A binder for this site, on a conjugal transfer protein from Enterobacter agglomerans, faces a mixed chemical problem. Nonpolar side chains on the target's helices lie beside glycine-containing loops and scattered charges, so the binder must cover greasy surface without leaving polar groups unpartnered. All structures and outcomes here were computed by comparing modelled interfaces, and none was measured.

Target sequence: MKLSATAVALLCLTASYAAPSYAKDPCATVMCMYGKVTGNSGGDDCKGPEKDFFDIVKKKKGKFQASKTSDARKTFLVECKGADPSSIAEIISKFGRSS

Starting binder: DDEEEEKEKEYRRKLQELFKGMLNVRSSNMPKEERKKEIKKLKEELKKLGEEAKDHPEMEEMFKDQEKLFKLFAKIMKKNN

Co-folded model of the target and the binder:
């Protein structure tokens, strides 16, 4: 029972699992990313919401998966029930597959 | 059940129109004073939507998200002036 490494491993897994933030604000991300579509910067207030979008990445064996990444990004944006679908589609069309 | 679901769908459509209004103001090339008037109109629409959401839990949840978003929108527009 000196192998508290099991407890340390659990803590490491817990910390890793907690690293992704599901408290991200999809509505803020739609607002900010639409500004990127139209060339209208949201400034410092949009750095976090924009990062939240681009941090959504899907990889398979270390290879970037553009279609899966785009789908995951769209799934995140549609969580903003108040955002219009056409604006979300514009964002995904321009940035959904970008690494 | 069915009537409440239809109310929620119509409410969501109203929120989506307000959101589109905010995005249009962000992307438009209008004079500063006209932009301020449009933002004020959007804020009044938001207030009406808040009253409409009372006693409807799903609509209240959507409204709170939109209210937080409007604060971000207003902050962005203030710095761009």
């Amino acid at each position: 029972m000196k192998l508290s490494a099991t407890a340390v491993a659990l803590l490491c897994l817990t910390a890793s699992y907690a690293a992704p933030s599901y408290a991200k604000d999809p509505c803020a991300t739609v607002m900010c990313m639409y500004g990127k579509v139209t060339g209208n910067s949201g400034g410092d207030d949009c750095k976090g919401p924009e990062k939240d979008f681009f941090d959504i990445v899907k990889k398979k064996k270390g290879k970037f998966q553009a279609s899966k990444t785009s789908d995951a990004r769209k799934t995140f944006l549609v969580e903003c029930k108040g955002a219009d679908p056409s604006s979300i589609a514009e964002i995904i069309s321009k940035f959904g597959r970008s690494s | 059940d069915d009537e409440e679901e239809e109310k929620e769908k119509e409410y969501r459509r109203k929120l989506q129109e307000l959101f589109k209004g905010m995005l249009n103001v962000r992307s438009s090339n209008m004079p500063k004073e006209e932009r301020k008037k449009e933002i004020k109109k959007l804020k009044e629409e938001l207030k009406k939507l808040g009253e409409e959401a009372k006693d409807h839990p799903e609509m209240e949840e959507m409204f709170k998200d939109q209210e937080k978003l409007f604060k971000l929108f207003a902050k962005i527009m203030k710095k761009n002036n």

The 81-residue binder met the target with its first and third helices. Each candidate was made from, and compared with, the running best.

## Candidate 1

The swaps were R12→Q/R26→Y/S27→N. Binder R12 had rested against target K81, R26 had hydrogen-bonded to the backbone of target M31, N40 and S41, and S27 had touched target T38.

The combination was predicted to be neutral, and the starting design remained the running best. Q12 bonded to the target's K81 backbone, Y26 lay over its M31, G35 and N40, and N27 bonded to its T38 and N40. Losses elsewhere, including binder Q16's bond to target A83, may have offset these gains.

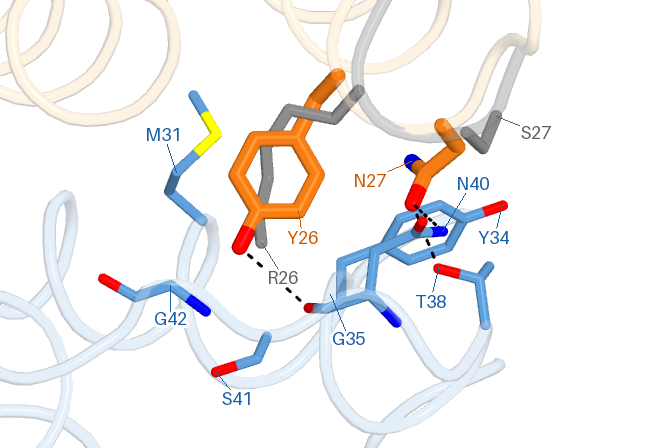
R26→Y/S27→N near target M31, Y34, T38 and N40, with old side chains in gray, new ones in orange and target residues in blue. Dashes in these pictures mark polar contacts in a single prediction; the description keeps to bonds found in a majority of the models.

## Candidate 2

In R12→Q/D65→Q/I76→L, the outgoing arginine had touched target K81, the aspartate had grazed target C27, and the isoleucine had met target G42.

The modelled interface improved, and this became the running best. Q12 again bonded to the target's K81 backbone. Q65 lay against target C27 and C80 and bonded to the backbone of E79 and K81, while L76 added target C46. Glutamine, longer than aspartate and able to donate hydrogen bonds, plausibly suited this backbone, though no swap was tested alone.

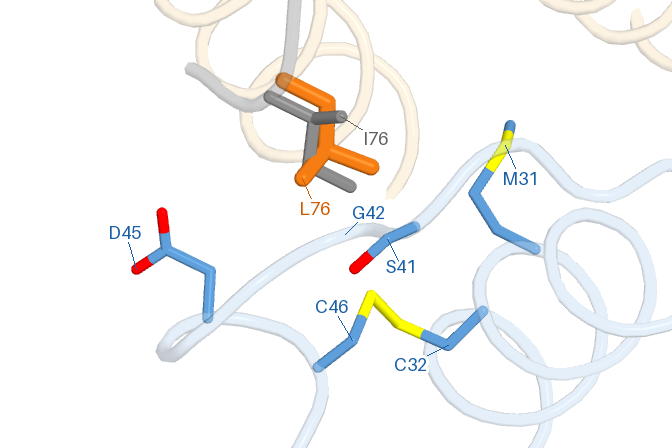
I76→L near target G42, D45 and C46.

## Candidate 3

Next came R26→Y/L69→A. Binder R26 had been bonding to the backbone of target M31 and N40, and L69 had covered target C27 and M31.

This pair was predicted to boost binding and was carried forward. Y26 spread over target M31, G35 and N40, keeping the N40 bond. A69 made little contact, while binder F19 gained contact with target C27 and C80. The smaller residue may have let F19 settle, but the tyrosine could also have contributed.

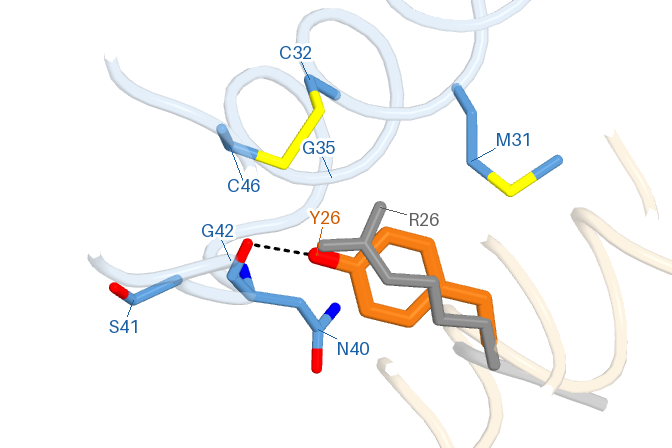
R26→Y near target M31, G35 and N40.

## Candidate 4

F19→S/K20→E replaced a ring that had spanned target C27, V30, M31, C80, G82 and A83, and a lysine beside target D84.

The candidate was predicted to bind far worse. S19 reached only target A83, and E20 brought a negative charge close to D84. Lost nonpolar cover and charge repulsion probably both counted.

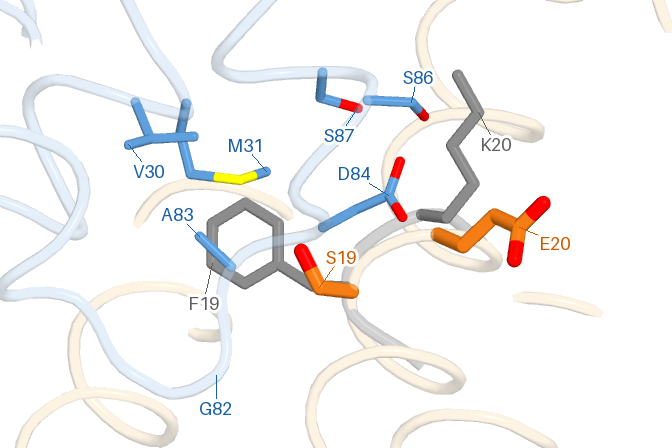
F19→S/K20→E near target V30, M31, A83 and D84.

## Candidate 5

The swaps were S27→L/F73→V. The serine had touched target Y34 and T38, and the phenylalanine target M31.

The modelled interface deteriorated sharply. Both new residues kept those partners, and L27 added target N40, but binder Y26 lost target M31 and G35, and F19 lost C27. The changed shapes may have unseated these neighbouring rings.

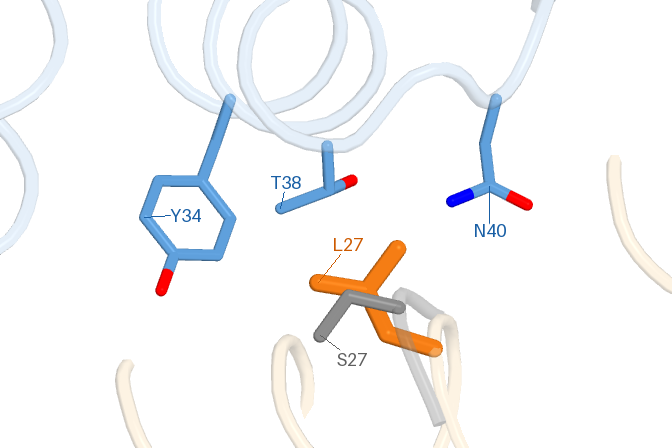
S27→L near target Y34, T38 and N40.

## Candidate 6

In D2→E/Y26→L/A69→V, binder D2 had made no lasting contact, Y26 had covered target M31, G35 and N40, and A69 had only brushed target C27 and M31.

Predicted binding was about unchanged, and the running best stood. E2 stayed out of contact, L26 scarcely reached the tyrosine's partners, and V69 pressed against target C27 and M31. A gain at one position may have balanced a loss at the other.

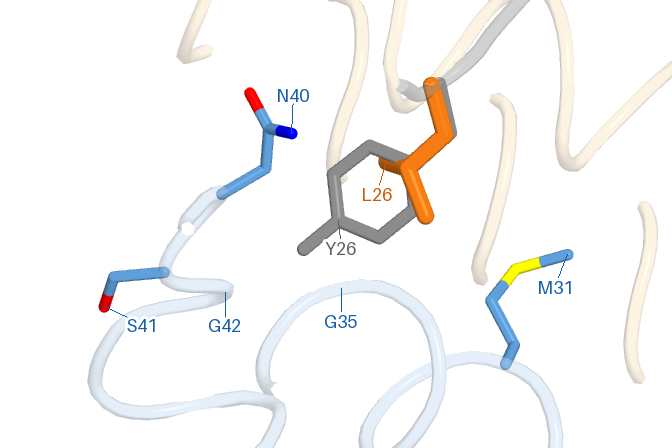
Y26→L near target M31, G35 and N40.

## Candidate 7

L23→K/S27→L changed a leucine lying on target M31 and Y34 and a serine touching target Y34 and T38.

The pair was predicted to be strongly deleterious. K23 formed a salt bridge with target D84 and bonded to S87 but left M31, while L27 kept only target T38. The new polar links apparently could not repay the lost nonpolar contact.

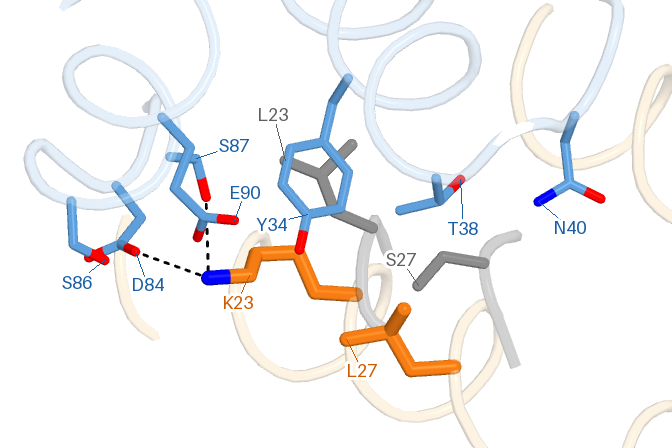
L23→K/S27→L near target Y34, T38, D84 and S87.

## Candidate 8

The swaps were Q12→G/Y26→L/K68→V. Binder Q12 had bonded to the target's K81 backbone, Y26 had covered its M31, G35 and N40, and K68 had formed a salt bridge with its D25.

This candidate was predicted to bind worse. G12 lost contact, and L26 and V68 only skimmed the former partners. Since L26 had appeared in a neutral candidate, suspicion fell on the other swaps, although here it lacked any help from V69.

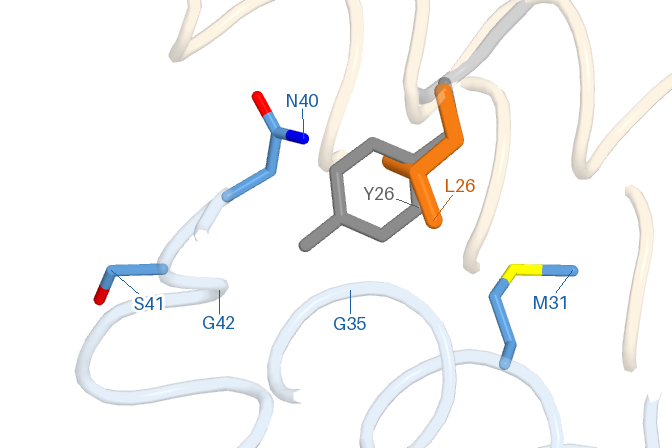
Y26→L beside target M31, G35, N40 and S41.

## Candidate 9

In K20→Y/L72→G/K79→F, binder K20 had touched target D84, L72 had rested on target A28 and M31, and K79 had bonded to the target's G42 backbone.

The swaps were predicted to diminish binding greatly. Y20 stayed against target D84, but G72 hardly met M31 and F79 made no lasting contact. Binder M22 and Y26 also lost target M31. Uncovering that methionine was a likely cost, and glycine may have loosened the helix.

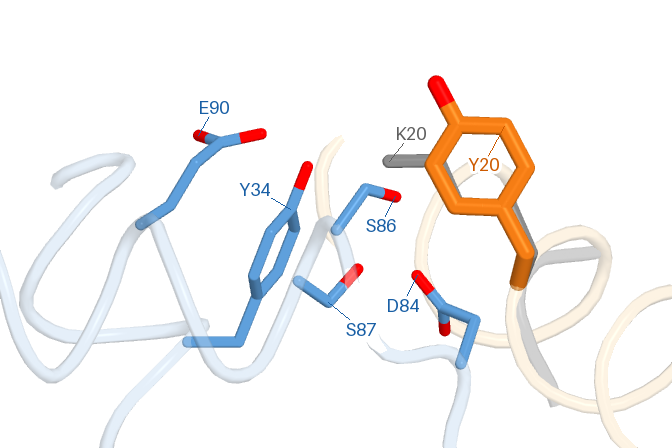
K20→Y near target D84, S86 and S87.

## Candidate 10

K20→Q/Q66→Y altered the lysine next to target D84 and a glutamine at the fringe of target G82.

The modelled interface deteriorated greatly. Q20 bonded to the target's D84 backbone and S87, and Y66 to its G82 backbone. However, binder Q12 lost target K81, and Q16 lost its backbone bond to G82. The new bonds may have come at the expense of the existing grip on this loop.

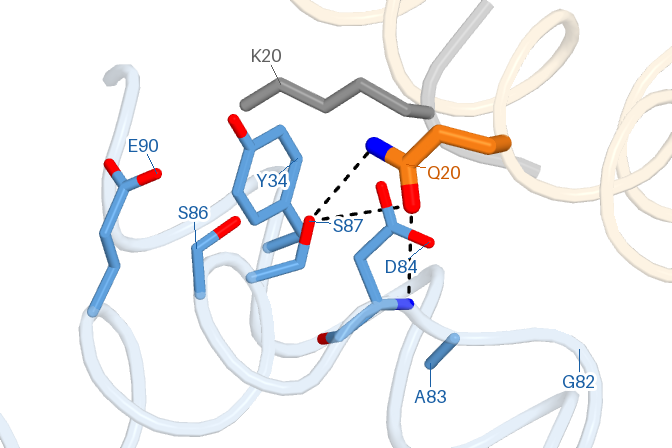
K20→Q near target D84, S86 and S87.

## Candidate 11

The swaps were Q16→V/F19→Q/K20→R. Binder Q16 had bonded along the backbone of target K81, G82 and A83, F19 had covered the patch around target V30 and M31, and K20 had touched target D84.

Binding was predicted to be far worse. V16 lost the hydrogen bonds, and Q19 gave up most of the patch, though it bonded to the target's D84 backbone. R20 formed a salt bridge with that aspartate, apparently too little compensation.

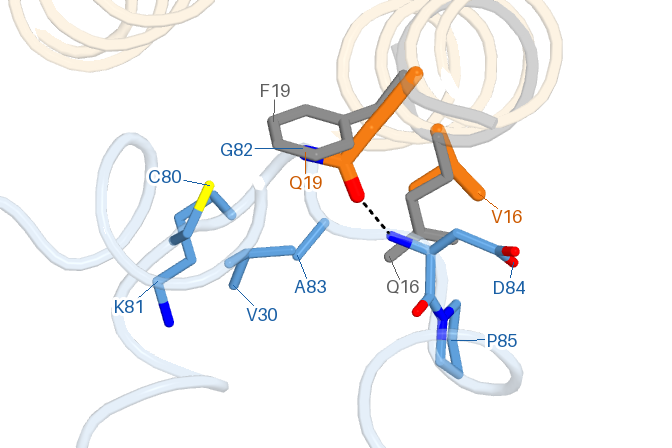
Q16→V/F19→Q near target V30, K81, G82, A83 and D84.

## Candidate 12

In Q65→N/L76→W, the glutamine had touched target C27 and C80 and bonded to the backbone of E79 and K81. The leucine had met target M31, G42 and C46.

The pair was predicted to diminish binding sharply. N65 only grazed target C27, while W76 bonded to the backbone of target S41 and G42 but left M31 and C46. Asparagine was probably too short, and tryptophan perhaps too bulky for the leucine's place.

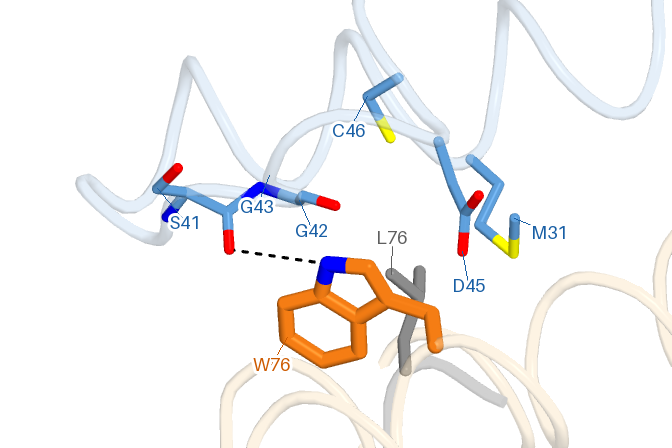
L76→W near target M31, S41, G42 and C46.

## Candidate 13

Q12→D/L23→K replaced the glutamine bonded to the target's K81 backbone and the leucine on its M31 and Y34.

A large loss of binding was predicted. D12 made only glancing contact, and binder Q16 lost its bonds to target K81 and A83. K23 formed salt bridges with target D84 and E90 but again left M31. Aspartate cannot ordinarily donate a side-chain hydrogen bond, which may have added to the cost.

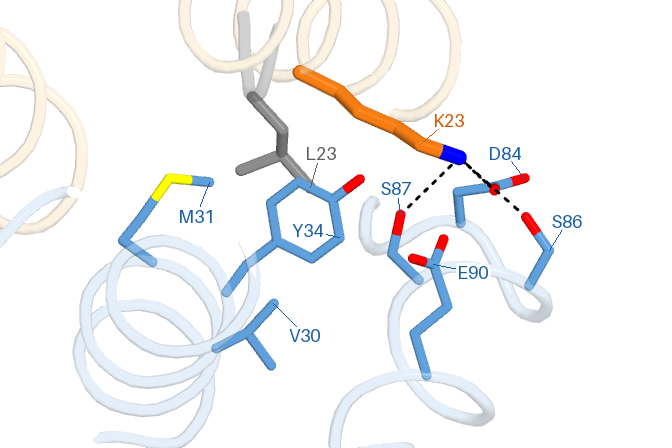
L23→K near target M31, Y34, D84 and E90.

## Candidate 14

The swaps were L72→V/F73→P. Both old residues had lain against target M31, and the leucine also against target A28.

The combination was predicted to be highly deleterious. V72 shifted to target C32, P73 still touched M31, and binder Y26 and Q65 lost bonds to the target's backbone. Proline may have distorted the third helix and spread the disturbance.

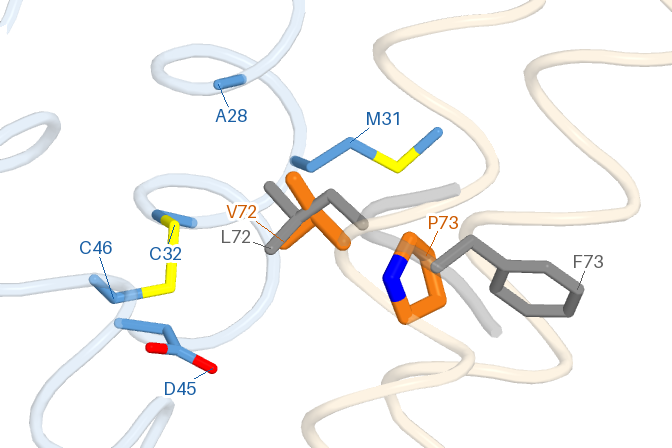
L72→V/F73→P near target A28, M31 and C32.

## Candidate 15

In F19→Y/A69→L, the phenylalanine had covered the patch from target C27 and M31 across to A83, while the alanine had scarcely reached target C27 and M31.

The modelled interface deteriorated. Y19 kept most of the patch and bonded to the backbone of target C27 and M31. L69 touched both residues, while binder L72 lost target M31. Crowding, or the cost of burying a hydroxyl, could explain the result.

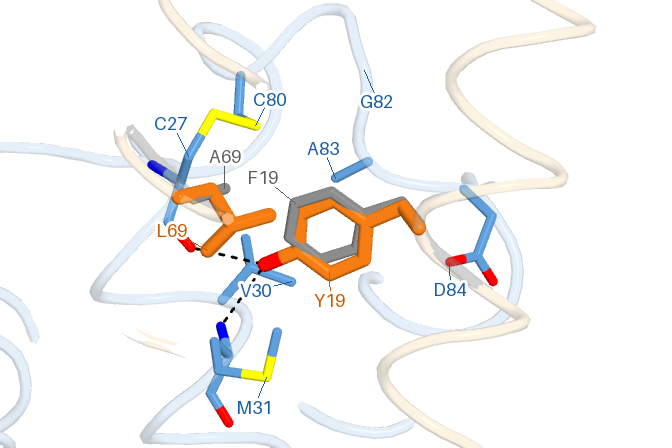
F19→Y/A69→L near target C27, V30, M31 and C80.

## Candidate 16

L15→F/Q65→K changed a leucine that had brushed target G82 and the glutamine bonded to the backbone of target E79 and K81.

The candidate was predicted to bind far worse. F15 remained peripheral, K65 lost the bonds and only grazed target C27, and binder M62 lost target K81. Position 65 was the likelier cause, though it was not isolated.

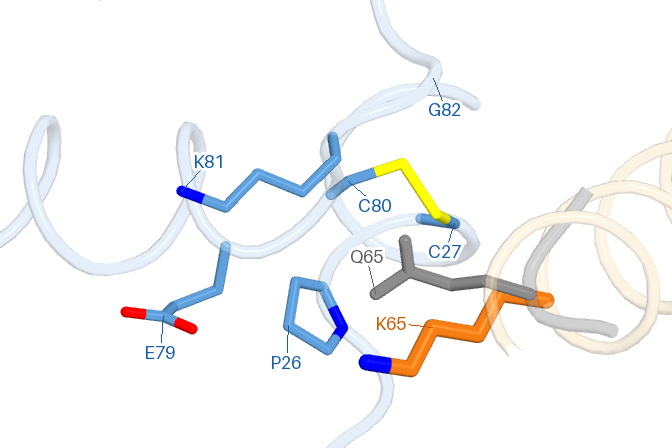
Q65→K near target C27, E79, C80 and K81.

## What the site wants

The best design overall was candidate 3, carrying R12→Q/R26→Y/D65→Q/L69→A/I76→L. It was predicted to bind far better than the start, with a confidently modelled interface.

Final binder: DDEEEEKEKEYQRKLQELFKGMLNVYSSNMPKEERKKEIKKLKEELKKLGEEAKDHPEMEEMFKQQEKAFKLFAKLMKKNN

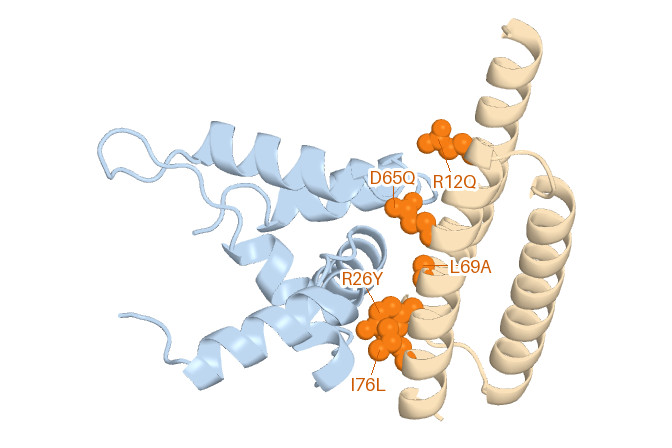
The whole final complex, with the target in pale blue, the binder in pale orange and the side chains that differ from the start as orange spheres.

Because swaps came in groups, individual preferences remained inferences. The predictions favored nonpolar cover around target M31, supplied by binder F19, M22, L23, L72, F73 and L76. Tyrosine at binder position 26 extended that cover, although leucine was tolerated alongside V69. Small residues suited binder positions 27 and 69. Glutamines at 12, 16 and 65 held the backbone of the target's E79–A83 stretch, and binder K20, K68 and K75 lay at the rim by target D84, D25 and D45.

The predictions disfavored polar replacements at binder positions 19 and 23, shortening or charging those glutamines, a negative charge beside target D84, and glycine or proline in the third helix's contact face. New hydrogen bonds and salt bridges repeatedly failed to make up for disturbing the existing fit.